The starting design is a 94-residue helical minibinder that lays its second and third helices against the target, an arsenate reductase family protein from Bacillota. Every structure and binding outcome here is a computational prediction; none comes from an experiment.

Target: MKTLFICYPKCSTCQKAKKHLIEAAVEFEEQHIVNSTPTSEQLKKYHEMSGLPLKRLFNTSGNSYKALNLKDKFDSLSDQEAYDLLASDGMLIKRPILVLENQVFFGYNKDQWPQ

Starting design: MKKKKKKKKKKKKLDEVFEEIERLNRIFRERHPKNAEQFAEFERRLEEIREKGSRLFALAALLGFRYRLEDAGFEDPPEFQRVARRLEELIESQ

Co-folded model of the target and the binder:
């Protein structure tokens, strides 16, 4: 199964993460997080594979999170509503996403990613 | 009694905001062949988002559309600003 790297190409963190994968000789497919935002169903699957708390899927420091006033509304969201919101605005998603066979990472983690 | 009529009127206005986002997305798709696939993908996404039907999701759809426009090279078009203002007015009427 081929590794999937979901990113915003103009984001400096994503550029750094892509360099990491290339230097580690990891073969991957690239998916644009804005033009080809993961679906709600895919986000549910990735969330389960990440083992993270739901809030960690969100770019909580980003302008979309602030504009939606999610600081005040997050706790009232069902899981399904959260996935639907993330699928509606790709800039709301914590990026990059690295999808491996049995594990998914949200955000770049130099120490935990394939070396 | 009057609460039902007010709620129906606000739902109708929210539907109009979604229709305007959909219309603008089609205009950009038709006028910009280089980016047509990107806007066609968003058209399907908008159908799903509209089914949720809330002001939160309308705002999320608007923000998602703005970023798709920016990625395609269109920074804050006036047509987008008008739709954004209408949604803001609808939210504030609560």
């Amino acid at each position: 199964m081929k590794t999937l790297f979901i990113c915003y190409p103009k984001c400096s963190t994503c550029q750094k993460a892509k360099k990491h994968l290339i230097e580690a000789a990891v073969e991957f497919e690239e998916q644009h997080i804005v033009n080809s935002t993961p679906t709600s169903e895919q986000l549910k699957k990735y969330h389960e594979m990440s083992g993270l708390p739901l809030k960690r899927l969100f770019n909580t420091s980003g302008n979309s999170y602030k504009a939606l006033n999610l600081k005040d509304k997050f706790d009232s969201l069902s899981d399904q509503e959260a996935y639907d919101l993330l699928a509606s605005d790709g800039m709301l998603i914590k990026r990059p996403i690295l999808v491996l066979e049995n594990q998914v990472f949200f955000g770049y983690n130099k120490d935990q990613w394939p070396q | 009694m009057k609460k039902k009529k007010k709620k129906k009127k606000k739902k109708k206005k929210l539907d109009e905001v979604f229709e305007e986002i959909e219309r603008l997305n089609r205009i950009f798709r038709e006028r910009h062949p280089k980016n047509a696939e990107q806007f066609a993908e968003f058209e399907r996404r908008l159908e799903e988002i509209r089914e949720k039907g809330s002001r939160l999701f309308a705002l999320a759809a608007l923000l998602g559309f703005r970023y798709r426009l920016e990625d395609a090279g269109f920074e804050d078009p006036p047509e987008f600003q008008r739709v954004a203002r209408r949604l803001e007015e609808l939210i504030e009427s609560q």

On helix 3, binder L56, L59, A60 and L63 gather around target L68, while binder F57 rests on target E81, D84 and L85. Farther along, binder Y67 lies against target D89 and M91, and binder R68 and D71 hydrogen-bond to the target's H32–N35 stretch. From helix 2, binder R45 hydrogen-bonds to the target backbone, and binder K52 forms a salt bridge with target D84. Each variant makes substitutions in the running best, initially this design, and is compared with it.

Problem: Is the interaction with the target likely to be reinforced by E41L and G64K?

Solution: No, it is likely to be severely undermined. Binder E41 only grazes target N35, and binder G64 sits just off target S88 and D89. The variant has no reliable pose, but one possibility is that lysine cannot fit where glycine does.

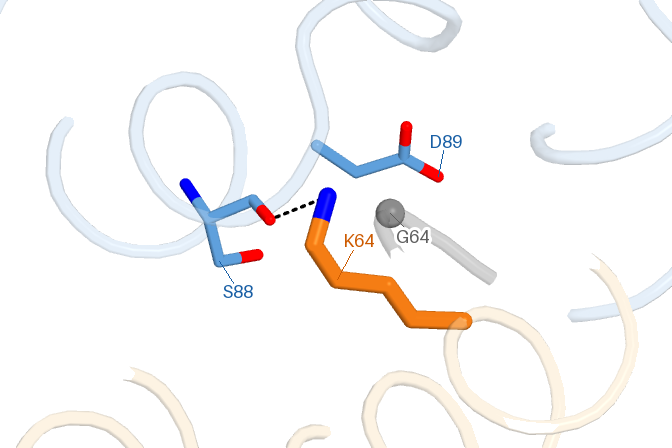
G64K beside target S88 and D89, with the old side chain gray, the new one orange and target residues blue. Each close-up shows one of several predicted models, with close polar atoms joined by dashes; the discussion ignores those that don't recur across predictions.

Problem: In terms of binding, is the L56I, A60G variant an improvement or a regression?

Solution: A large predicted regression. Binder I56 retains leucine's contacts with target L68 and L85 and adds target K73, but binder G60 only skims the L68 that alanine leans on. Losing that methyl group may loosen both the packing and the helix.

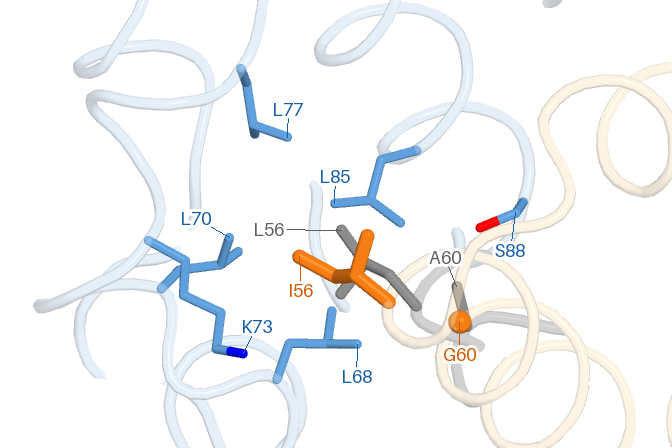
L56I and A60G near target L68, K73 and L85.

Problem: Do L59I, L63M and R68I strengthen binding?

Solution: No, predicted binding gets much weaker, and no trustworthy pose emerges. Both binder leucines originally touch target L68, and binder R68 hydrogen-bonds to the backbone of target V34 and N35, which an isoleucine side chain cannot do. Any of the three could be responsible.

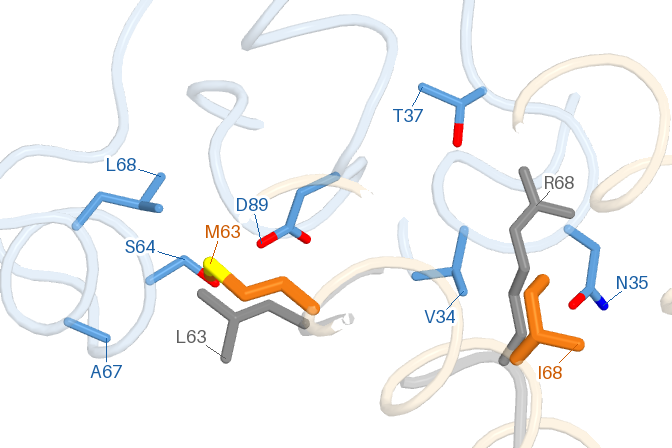
L63M and R68I, laid onto the earlier design's pose, near target V34, N35, A67 and L68.

Problem: How do Q38M and L56I look for binding?

Solution: Unremarkable, with predicted binding about unchanged, so neither is kept. Binder position 38 still meets target N35, and position 56 still meets target L68 and L85. Binder R68 trades a backbone hydrogen bond with target N35 for one with S88. Since isoleucine seems tolerated at 56, suspicion for the earlier L56I, A60G loss falls on the glycine.

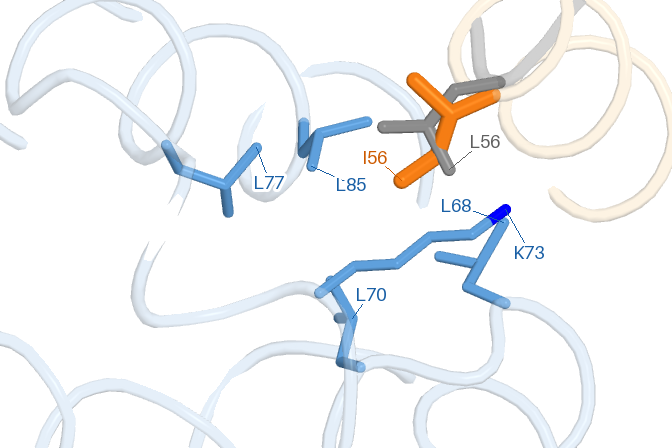
L56I among target L68, L70 and L85.

Problem: Suppose we introduce L59N and A60R. What happens to binding?

Solution: Predicted binding decreases sharply, and the binder cannot be placed with confidence. Both original side chains give target L68 a nonpolar partner, a role that probably suits neither a polar amide nor a long, charged arginine.

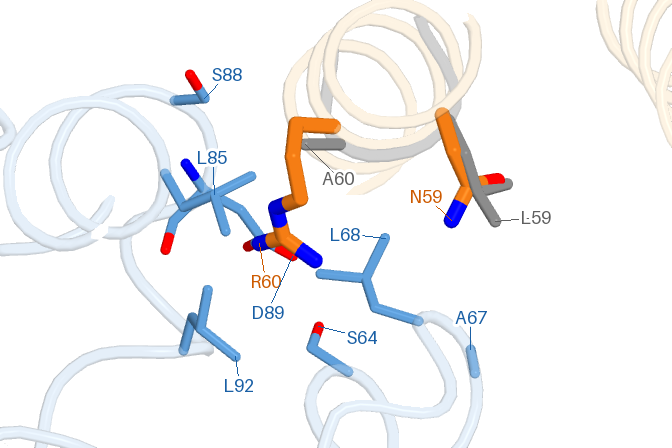
A60R and L59N, laid onto the earlier design's pose, near target L68, L85 and S88.

Problem: Are R45F, A60K and E70D likely to reinforce the interaction?

Solution: No, they likely undermine it, and the binder docks differently. Binder F45 lies on target S88 and D89, without arginine's hydrogen bonds to the backbone of target T37, P38 and A87. Binder K60 leaves target L68 for L85 and S88. New hydrogen bonds from binder D70 to target S64 apparently do not compensate.

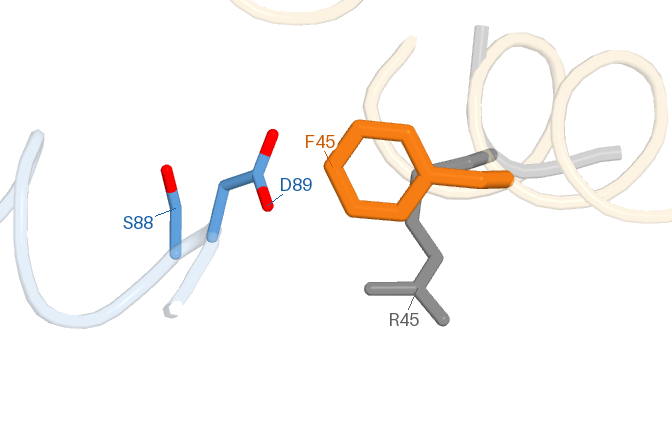
R45F beside target S88 and D89, with the old binder laid onto the new pose.

Problem: Is the E41Q, Y67L variant an improvement or a regression?

Solution: A steep regression in predicted binding. Binder position 41 remains marginal. Binder L67 keeps target M91 but exchanges D89 for V34, and binder R68 loses some of its hold on target V34 and N35. A purely nonpolar side chain may be a poor neighbor for target D89.

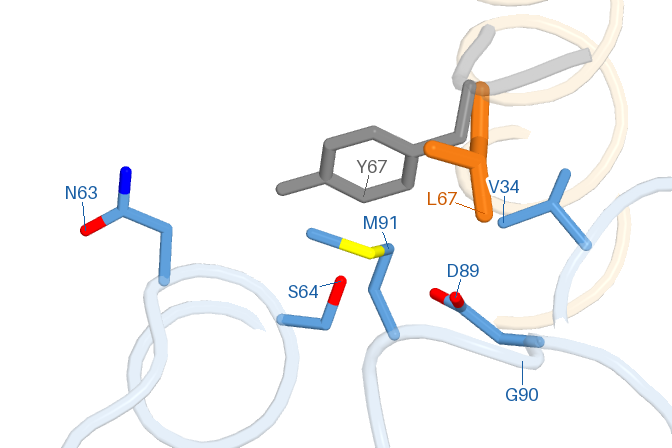
Y67L near target V34, D89 and M91.

Problem: Do R45F and A60M strengthen binding?

Solution: No, computed binding gets far weaker. Binder M60 reaches target F58, L70, L85 and L92, but the pose shifts, and both the hydrogen bonds from binder position 45 and the bridge from binder K52 to target D84 disappear. Extra hydrophobic contact seems a poor trade when it comes with a displaced binder.

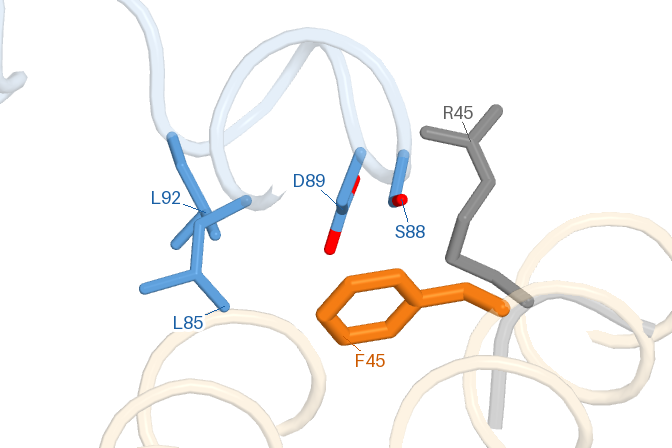
R45F near target S88 and D89, with the old binder laid onto the new pose.

Problem: How do Y67R and R68Y look for binding?

Solution: Very poor; predicted binding deteriorates greatly, with no dependable pose. The swap removes the binder's ring from target M91 and its arginine from the backbone of target V34 and N35, suggesting that where these groups sit matters more than having both nearby.

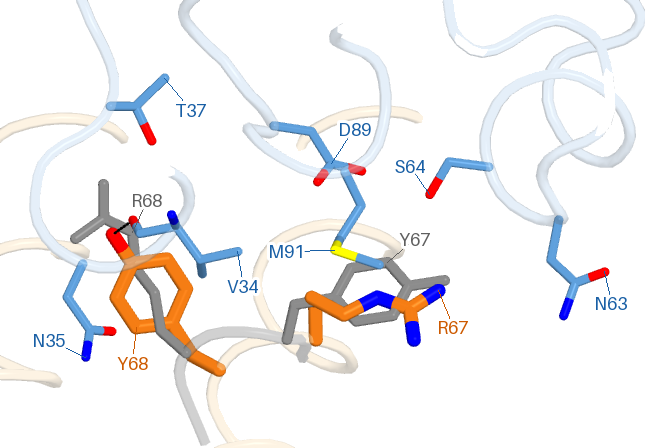
Y67R and R68Y near target V34, N35, D89 and M91.

Problem: If we introduce E41F and Y67W, what happens to binding?

Solution: It decreases in the prediction. Binder F41 gains contact with target S36 and T37. Binder W67 keeps target M91 and hydrogen-bonds to target S64, but no longer rests on D89. The larger ring may fit less well, though the phenylalanine could also be at fault.

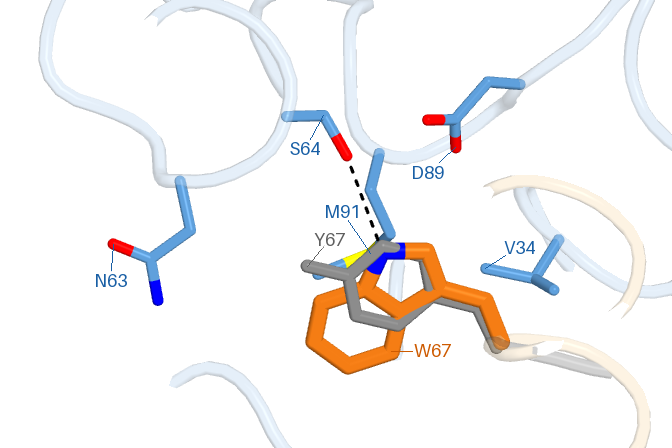
Y67W near target S64, D89 and M91.

Problem: Is the interaction likely to be reinforced by L56T and A60V?

Solution: No, it is likely undermined. Binder T56, smaller and more polar than leucine, hardly reaches target L68 and L85. Binder V60 keeps target L68 and adds S88, while binder Q38 and R45 lose contacts. Too little bulk at 56 and too much at 60 are both plausible causes.

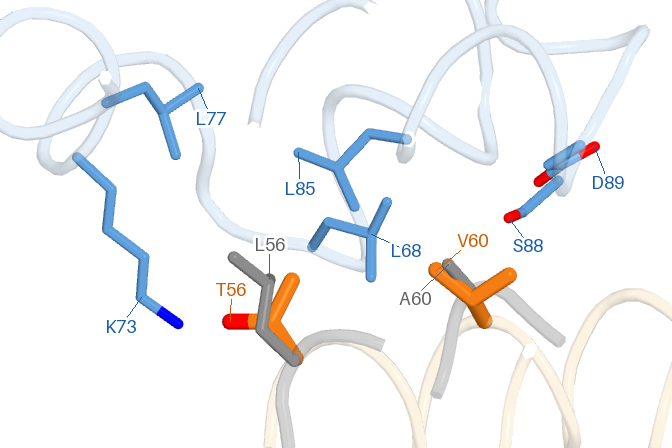
A60V and L56T near target L68, L85 and S88.

Problem: Does the E41L, D71L variant improve on the running best or regress?

Solution: It regresses badly in predicted binding. Binder L41 picks up target S36. Binder L71 presses against target H32 and V34, replacing aspartate's hydrogen bonds to H32 and N35. Leucine may be too bulky for this edge.

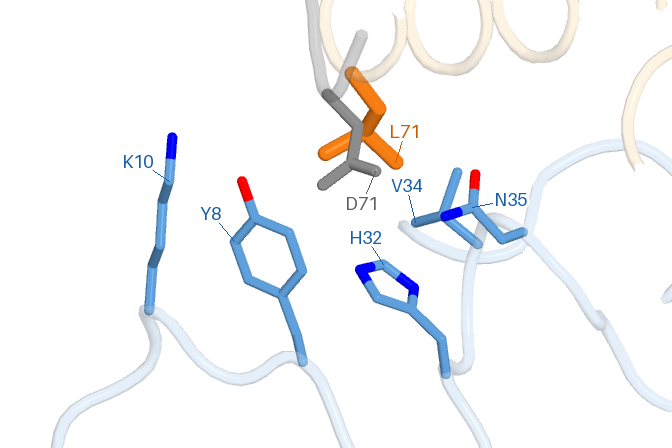
D71L near target H32, V34 and N35.

Problem: Do K7R and D71A strengthen binding?

Solution: Yes, they strengthen predicted binding, and this variant becomes the running best. Binder A71 gives up the hydrogen bonds to target H32 and N35 and nestles against V34, so those bonds appear dispensable. Binder position 7 has no lasting target contact before or after, making alanine the likelier, though unproven, contributor. The gain comes despite binder R55 approaching the similarly charged target K73.

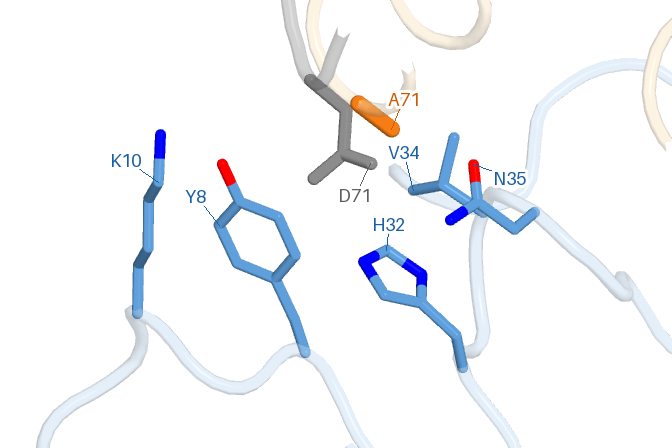
D71A near target H32, V34 and N35.

Problem: How do L59M and A71L look for binding?

Solution: Poor, with a large computed decline. Binder position 59 still touches target L68. Binder L71 extends beyond target V34 to H32, and binder Q38 loses target N35. Leucine at 71 again accompanies a heavy loss, which supports the idea that space there is tight.

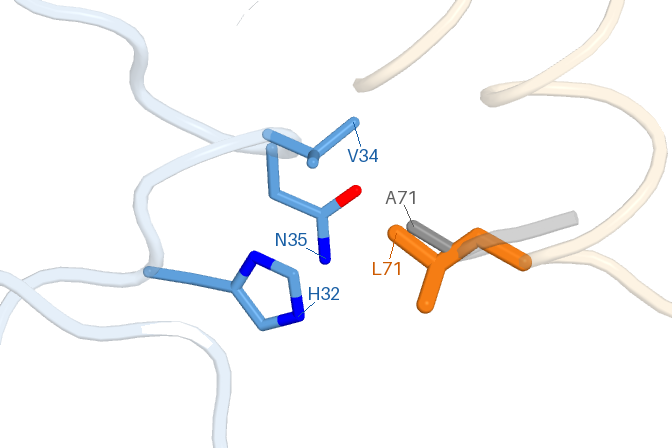
A71L beside target H32, V34 and N35.

Problem: Suppose we introduce K52F and G64E. What happens to binding?

Solution: It is predicted to fall steeply, leaving no credible pose. Phenylalanine cannot keep binder K52's salt bridge with target D84, and glutamate at binder position 64 would bring both bulk and negative charge toward target D89.

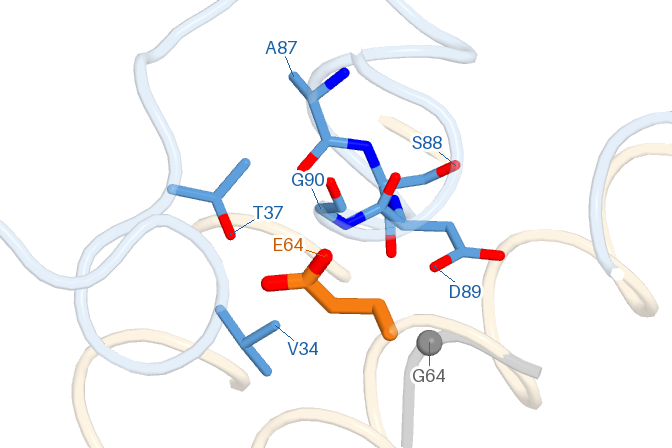
G64E, laid onto the earlier design's pose, near target S88 and D89.

Problem: Are E41K, F57L and E75Q likely to reinforce the interaction?

Solution: No, they likely undermine it severely. Binder L57 keeps target D84 and L85 but falls short of E81, which phenylalanine reaches. Binder positions 41 and 75 lose their faint contacts, and binder A71 leaves target V34. The broad ring may help seat the helix, though its effect is not isolated.

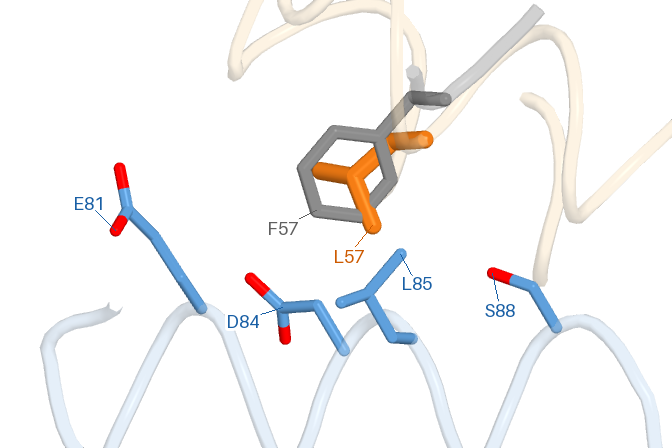
F57L near target E81, D84 and L85.

Problem: In terms of binding, is the Q38M, Y67H variant an improvement or a regression?

Solution: A predicted improvement, and the new running best. Binder H67 stays on target M91 and adds a hydrogen bond to target D89, while position 38 stays on target N35. Binder R45 and R68 gain contacts with target A87 and S88, respectively. Q38M has already appeared in a neutral variant, so the compact, polar histidine ring is the more probable source of the gain.

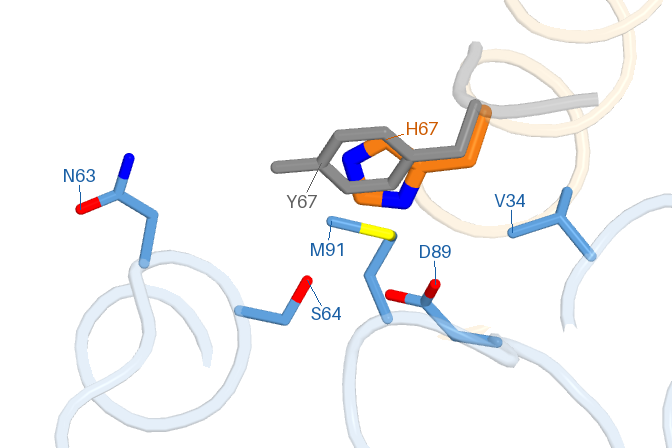
Y67H near target D89 and M91.

Problem: Do K52E and G64L strengthen binding?

Solution: No, modelled binding gets much weaker, with no convincing pose. Binder E52 would face target D84 with repulsion in place of a salt bridge. Positive, negative and now nonpolar replacements for binder G64 have all accompanied a lost pose, pointing to crowding there.

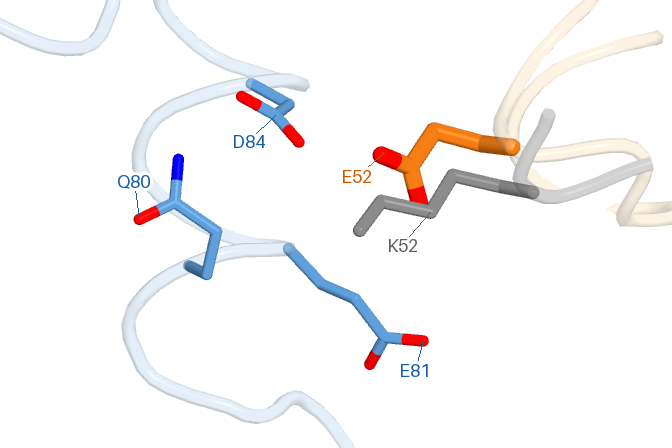
K52E near target Q80, E81 and D84.

Problem: How do K52R, L56I and P77T look for binding?

Solution: Promising: predicted binding improves, and all three are kept. Binder R52 forms salt bridges with both target E81 and D84, where lysine reaches only D84. Binder I56 adds target L70 to L68 and L85, and position 77 stays clear of the target. Binder L63 gains packing while I49 and A60 lose some. The double bridge is an appealing explanation, but the substitutions are not tested separately.

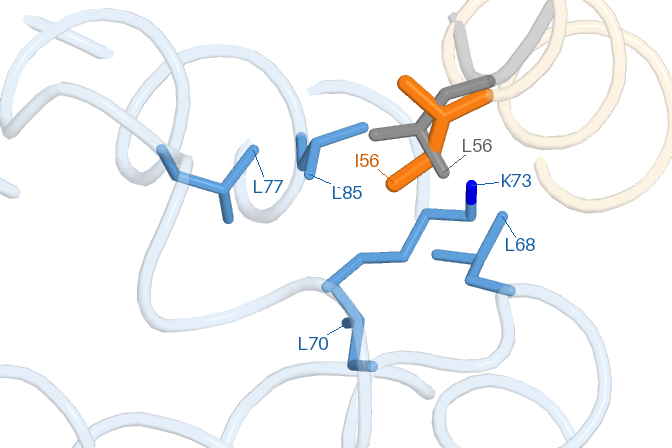
L56I among target L68, L70 and L85.

That variant is the best overall, with a confidently modelled interface and far better predicted binding than the start. It carries K7R, Q38M, K52R, L56I, Y67H, D71A and P77T.

Final design: MKKKKKRKKKKKKLDEVFEEIERLNRIFRERHPKNAEMFAEFERRLEEIRERGSRIFALAALLGFRHRLEAAGFEDTPEFQRVARRLEELIESQ

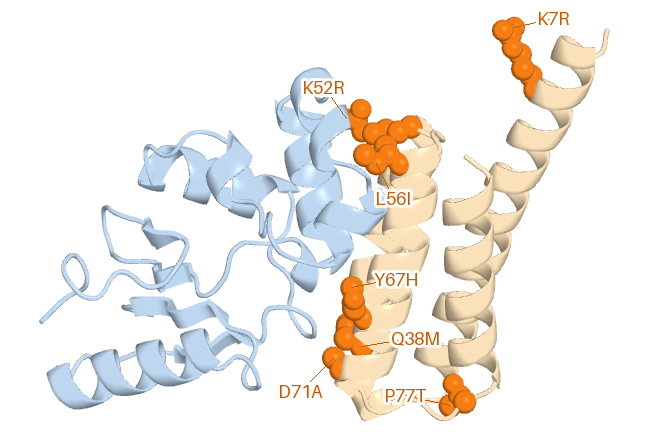
The final complex, with the target pale blue, the binder pale orange and side chains that differ from the start as orange spheres.

The predictions favor a nonpolar binder face over target L68, L70 and L85: leucine or isoleucine at 56, leucines at 59 and 63, and phenylalanine at 57. Around it, they favor a positive side chain at binder position 52, with arginine spanning target E81 and D84, and histidine at 67, serving both target D89 and M91. Arginines at binder positions 45 and 68 hold on near target A87 and S88 in the final model.

They also favor small binder residues in tight places: alanine at 60, glycine at 64, and alanine at 71 against target V34. Changes to avoid include adding bulk at those positions, removing the methyl at 60, losing the positive charge at 52, and placing polar residues against target L68. Because every variant combines substitutions, these preferences remain inferences from the overall pattern.